Side-chain substitutions in a minibinder against a DUF6957 protein

The target was a bacterial DUF6957 domain-containing protein.

Target sequence: MKELHEITDLLYGDGKPMSGSKVGQDEAVRIVRERHPYAEYCLVSNWRWLDLDVTQEQRDELVRTNRQPVVIYAHTVIYDSQRKWDVGDFVRTSYLHKFEDDFIFQTLNTIYILIGDGIRTKTSLENLGRIF

Starting binder sequence: SEERRRRELLVVRLHGETAARRIARAKSGEERRRIAKKIRSILLSWSVEDEVSLELHEPYVGFFARVVAQ

Modelled complex:
Amino acid sequence: MKELHEITDLLYGDGKPMSGSKVGQDEAVRIVRERHPYAEYCLVSNWRWLDLDVTQEQRDELVRTNRQPVVIYAHTVIYDSQRKWDVGDFVRTSYLHKFEDDFIFQTLNTIYILIGDGIRTKTSLENLGRIF
Amino acid sequence: SEERRRRELLVVRLHGETAARRIARAKSGEERRRIAKKIRSILLSWSVEDEVSLELHEPYVGFFARVVAQ
């Protein structure tokens, strides 16, 4: 069991600065739609790249299923092509499948477009299960 | 500190409000119960020591428990 302040540190605490899209929002969308014309996409800002502490067995299973032990937690949804999230909602992604051009975060279901700069930090699967 | 307490209250409120909104939009009772079960598990996984945050946390735990039971 973790004190709530450990969860607030995960979501708001210090981490390593990480660059996202260097192009404007409209250009980022255009690139993604050209490259992945049929994919659903979600624009996010104020995002955190979460490297996940996993066992070797867990890592092997992720790799076998074309995934990596990384998720994004974003405090702000700017736009969601599926309308699953309201504008201004927070979102936590499923595991990373492929990361392109420093801003195109692909999961097996959705492309997340990382707008602006974010924070990179490390957490456990246990802590990940303690955020919605 | 005051900032830490404010962040804790914010996290409790945002999770509770977001889960409630998603339950209200759910297309079936099964989906509502699934969401309520998930958020209740998350809320119960937290050790909430701030008294103001706890006063918000407890009613949310109760609300989502009732949704699960439906």

The structures and binding effects described here may be plausible, but all were computed and none was measured.

The first mutant made two substitutions in the binder, L10F and E49L. L10, in helix 1, grazed target Y12, while the loop residue E49 had no consistent partner on the target. Computed binding went down sharply, and the starting design remained the parent, the best design so far. The mutant could not be placed reliably on the target, a result that such sparse contacts did not explain.

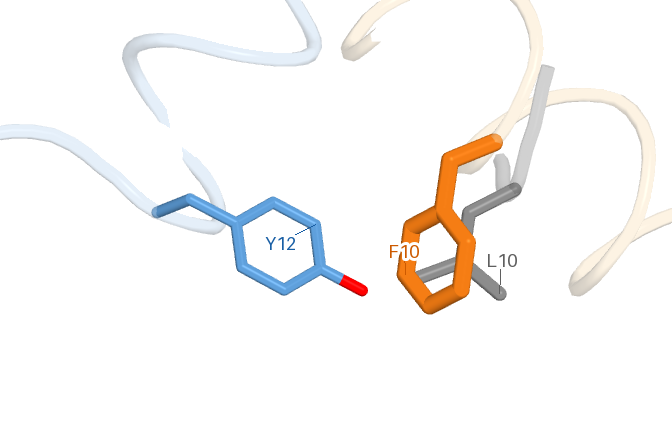
Binder substitution L10F beside target Y12, with the old side chain in gray, the new one in orange and the target residue in blue. These views use one predicted model apiece and draw its polar contacts as dashes; the text follows the consensus of the predictions, so the two can differ.

R22V replaced a helix 1 arginine that lay against target W85 and F132 and hydrogen-bonded to the backbone of target F90. This mutant was predicted to bind far worse, with no clear binding position. Valine is short and has no side-chain hydrogen-bond donor, so it probably lacked both the reach and the chemistry for this aromatic patch.

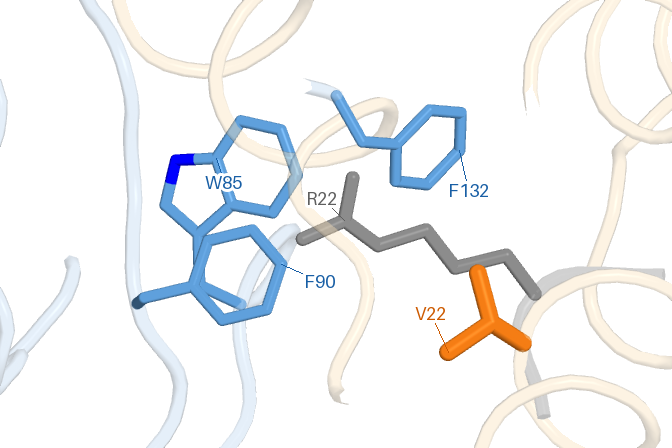
R22V laid onto the parent's pose, with target W85, F90 and F132.

V12F and H15I came together in helix 1. Binder V12 only brushed target L4, whereas H15 rested on target F90 and F132 and hydrogen-bonded to the F132 backbone. The modelled interface deteriorated severely, leaving no dependable complex. Isoleucine cannot supply histidine's hydrogen bond, and phenylalanine may have crowded position 12, but the two effects could not be separated.

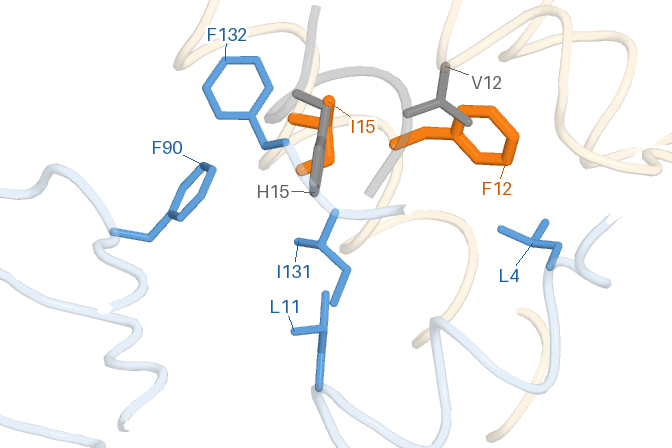
H15I and V12F with target L4, L11, F90, I131 and F132.

The next mutant combined R7L in helix 1 with S47R in the loop. Binder R7 had touched target T8 and Y12. Binder S47 had sat against target E3, its backbone hydrogen-bonded to those of target K2 and L4. Computed binding went up, and this mutant became the parent. L7 retained the contact with T8, while R47 kept the serine's interactions, reached target M1 and formed a salt bridge with E3. Pairing opposite charges plausibly helped, though the leucine may also have contributed.

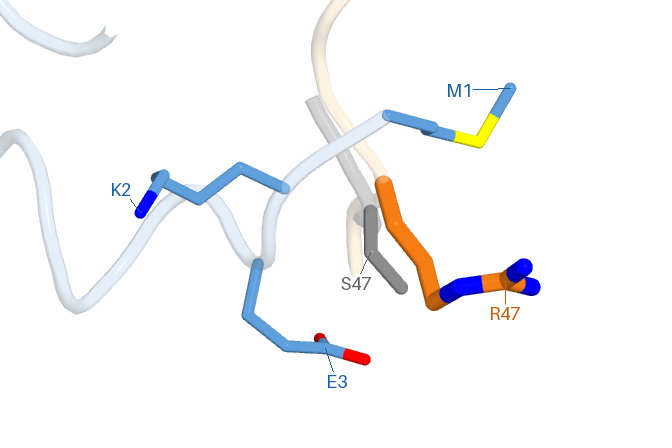
S47R with target M1, K2 and E3.

P59K changed a helix 3 residue that made no regular contact with the target. The modelled interface improved, and K59 was carried forward. The lysine did not engage the target either, and the only new proximity, between the negatively charged binder E49 and target E3, did not explain the gain. Proline lacks the backbone hydrogen that helices use for bonding, so replacing it may have steadied the binder's own fold.

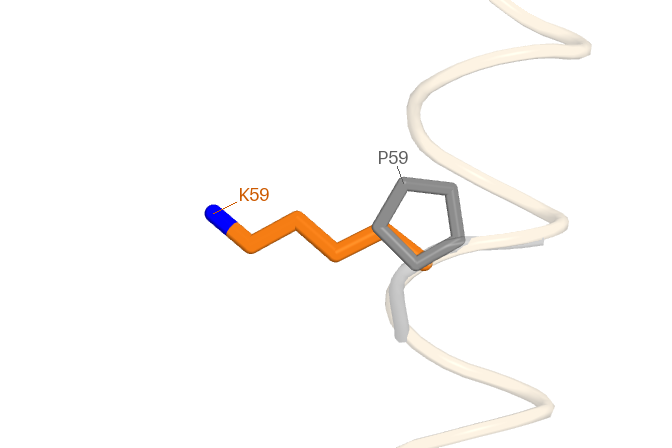
P59K, with no target residue near enough to be drawn.

E8M and R47L altered a helix 1 glutamate that leaned on target L4 and the loop arginine that engaged target M1 through L4. Computed binding fell steeply, and no trustworthy bound arrangement emerged. Leucine could not keep the salt bridge with target E3, which offered one likely reason, although the methionine could have shared the blame.

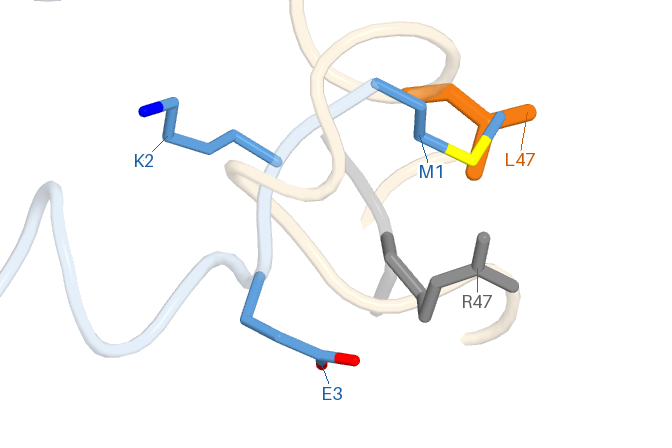
R47L laid onto the parent's pose, with target M1, K2 and E3.

V11Y put an aromatic ring in helix 1, where the parent's valine touched target T8. The mutant was predicted to bind worse and was not kept. Y11 spread across target L4, I7, T8 and L11, and binder W46 gained packing against target R130. However, binder L7 lost target T8, and binder I42 lost target I131. The large ring seemed to make its contacts at the expense of the fit elsewhere.

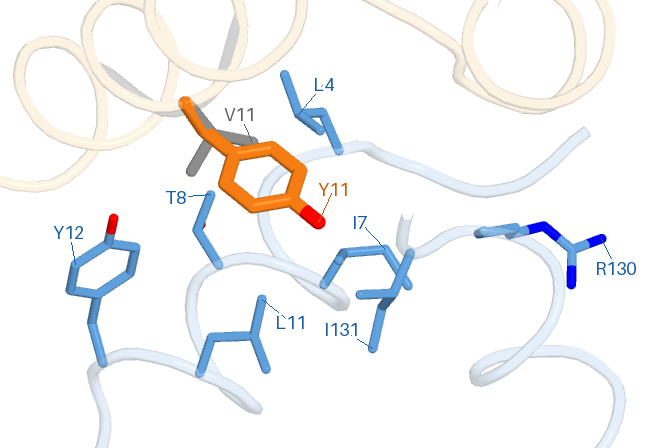
V11Y with target L4, I7, T8, L11, Y12, R130 and I131.

R22L was then paired with I35F in helix 2. Both original residues touched target F132, and R22 also met target W85 and the F90 backbone. The modelled interface deteriorated greatly, and the binder's placement became uncertain. Like valine, leucine could not reproduce the arginine's hydrogen bond, while a ring at position 35 may have left too little room for F132.

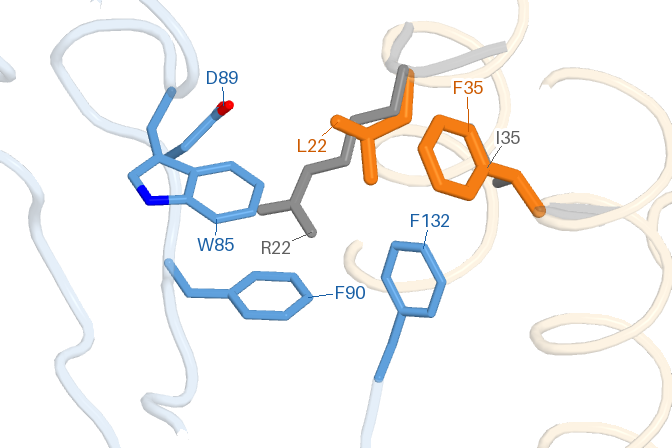
R22L and I35F laid onto the parent's pose, with target W85, D89, F90 and F132.

V11N exchanged the binder valine next to target T8 for a polar residue of similar size. Computed binding dropped a long way, with no convincing complex to inspect. An amide is costly to bury without hydrogen-bond partners. Together with the tyrosine result, this suggested that position 11 suited a side chain both compact and nonpolar.

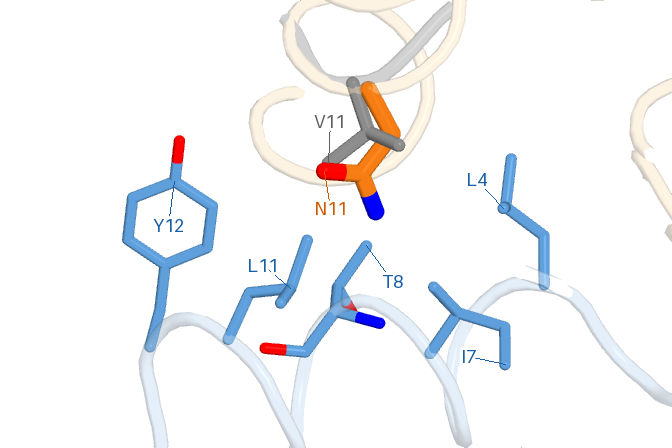
V11N laid onto the parent's pose, with target L4, I7, T8, L11 and Y12.

Another mutant joined R22F to I42Q. Binder R22 contacted target W85, F90 and F132, and I42, in helix 2, lay across target R130, I131 and F132. The pair was predicted to bind much worse, and no binding position could be assigned with confidence. Losing the arginine's hydrogen bond, making a greasy contact polar, or both could have been responsible.

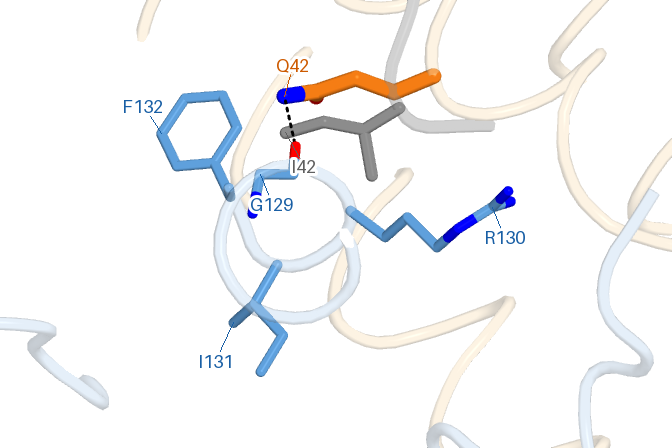
I42Q with target G129, R130, I131 and F132.

I39N, made alone, changed a helix 2 isoleucine that pressed against target F132. Computed binding went down heavily, and the mutant had no well-defined place on the target. Asparagine probably made a poor neighbour for the phenyl ring, and its low preference for helices may have added to the cost.

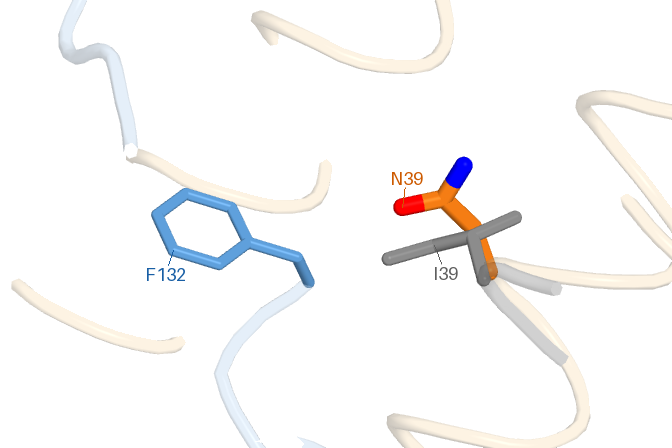
I39N with target F132.

A19Q and L44F enlarged one residue in each of the first two helices. Binder A19 sat against target F132, and L44 made only glancing contact with target M1. The modelled interface deteriorated badly, yielding no reliable new contacts. Glutamine may have been too large for the space beside F132, though an effect of L44F could not be excluded.

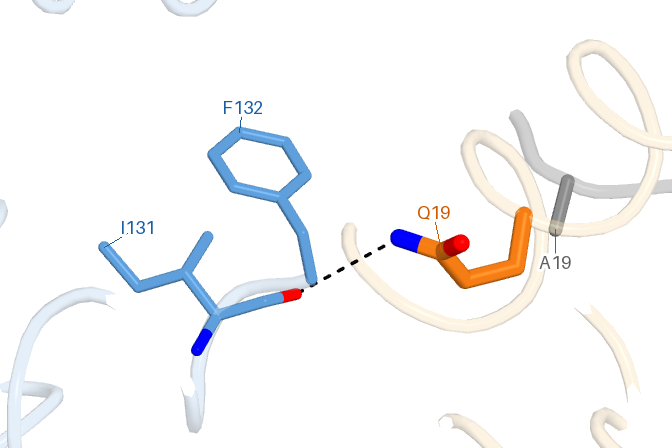
A19Q with target I131 and F132.

L7F and V48I came next. In the parent, L7 of helix 1 touched target T8 and Y12, and V48 in the loop touched target L4. This mutant was predicted to bind far worse, so the parent stayed. Both new side chains kept the same partners, leaving the decline unexplained by the contacts.

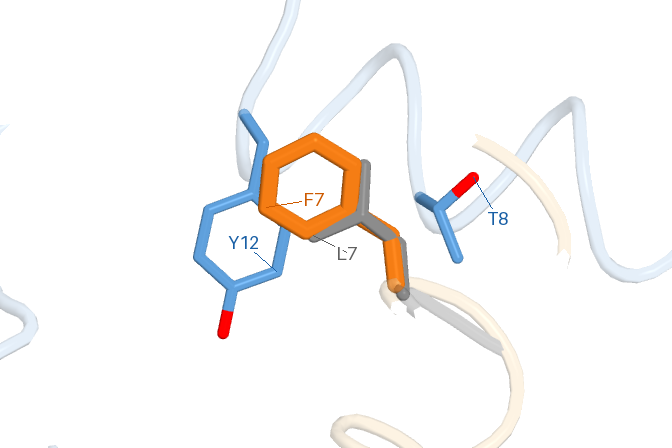
L7F with target T8 and Y12.

V48I appeared again, now with S53V in helix 3. Binder V48 rested on target L4, while S53 had no lasting target contact. Computed binding rose, and both substitutions entered the parent. I48 stayed on L4 and V53 just reached it, although binder I35 lost its contact with target F132. Extra nonpolar surface around L4 may have helped, but neither substitution was tested alone. The result also cast suspicion on L7F in the previous mutant.

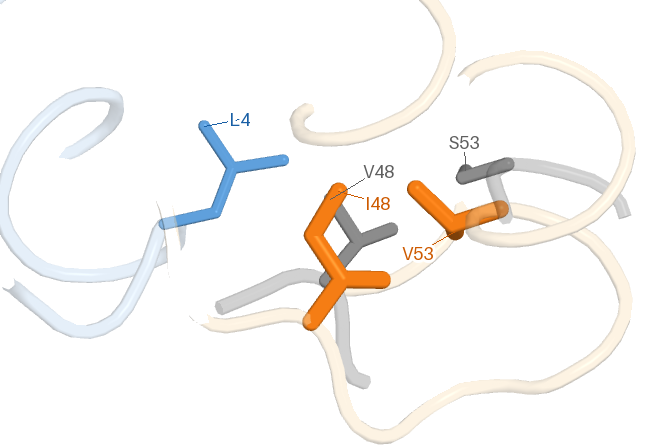
V48I and S53V with target L4.

S45Q and V53W were made in this new parent. Binder S45, in helix 2, touched target R130 and shared a backbone hydrogen bond with target K2, while V53 skimmed target L4. The modelled interface deteriorated drastically, with no credible bound structure. Either larger side chain might have disturbed the close approach to the start of the target's chain.

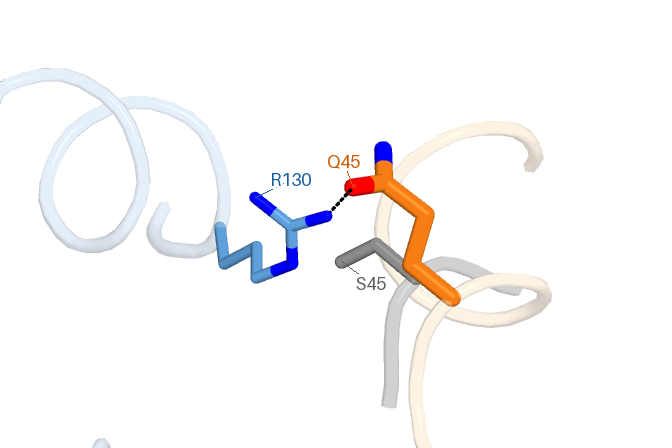
S45Q with target R130.

K59P returned proline to helix 3, in place of a lysine with no stable target contact. Computed binding went far down, and the lysine was retained. P59 also stayed clear of the target, yet the interface shifted. Binder V12 gained contact with target L4, and binder W46 gained a backbone hydrogen bond to L4 and contact with target I7. Meanwhile, binder E8 and H15 lost their hydrogen bonds to the backbones of target H5 and F132, respectively, and H15 left target I131. This fitted the idea that proline acted indirectly, through the binder's shape.

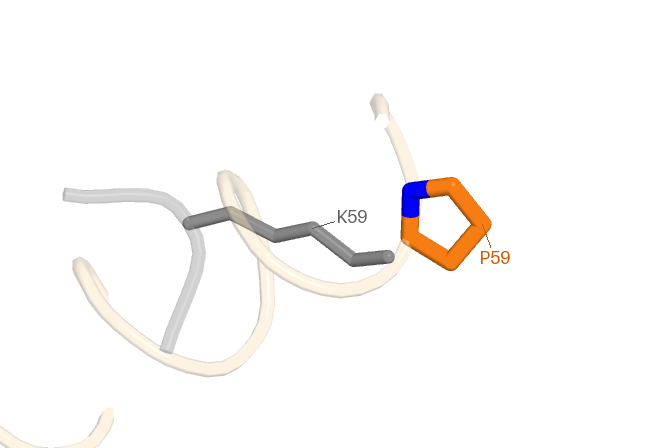
K59P, with the parent laid onto the mutant's pose and no target residue near enough to be drawn.

E8K and I39V reversed a charge in helix 1 and shortened a side chain in helix 2. Binder E8 had touched target L4 and hydrogen-bonded to the H5 backbone, and I39 had touched target F132. The mutant was predicted to bind worse and was set aside. K8 lay against L4 and H5 without the hydrogen bond, binder R4 lost its contact with H5, and V39 still met F132. The missing bond or a looser fit around F132 could have accounted for the decline.

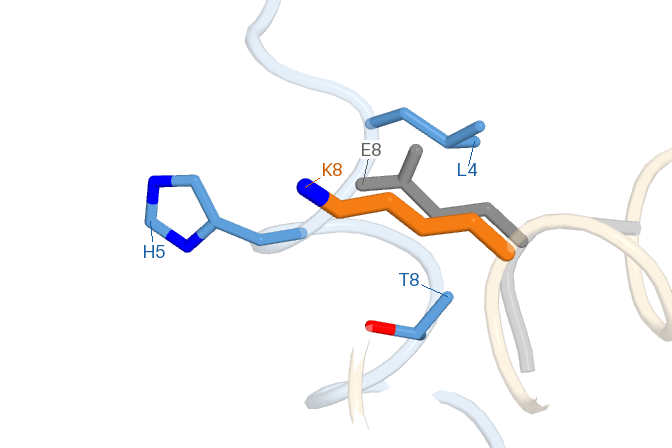
E8K with target L4, H5 and T8.

The best design overall carried R7L, S47R, V48I, S53V and P59K. It was predicted to bind far better than the starting design, with a confidently modelled interface.

Final binder sequence: SEERRRLELLVVRLHGETAARRIARAKSGEERRRIAKKIRSILLSWRIEDEVVLELHEKYVGFFARVVAQ

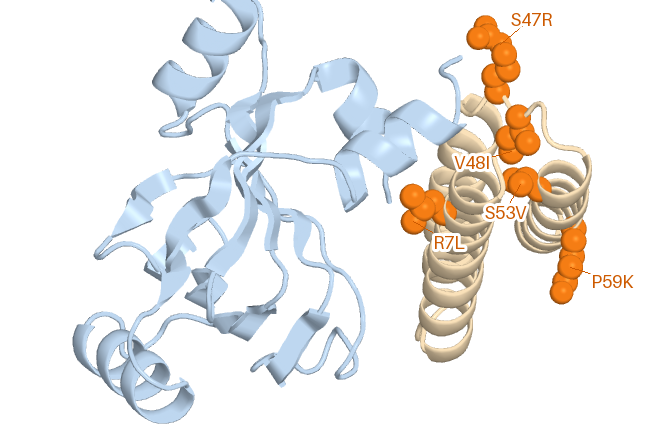
The whole final complex, with the target in pale blue, the binder in pale orange and the side chains that differ from the start as orange spheres.

Overall, the predictions favored a binder that held both ends of the target's chain. Around target F132, they favored a small residue at binder position 19, isoleucines at 39 and 42, and side chains able to hydrogen-bond to the target's backbone at 15 and 22, here histidine and arginine. Single substitutions supported the preferences at 22 and 39, while the others rested on paired changes. Nearby, binder R21 and R25 formed salt bridges with target D89 and D86 but were never varied.

At the target's other end, the favored binder had a compact nonpolar residue at 11 and, on the evidence of paired changes, leucine at 7, a hydrogen-bond acceptor at 8, arginine at 47 facing target E3, and aliphatic residues at 48 and 53 near target L4. The predictions argued against polar replacements at 11 and 39, hydrophobic replacements for R22, and proline at 59 in helix 3. They also gave reason for caution with added bulk, since every mutant that introduced an aromatic ring was predicted to bind worse than its parent.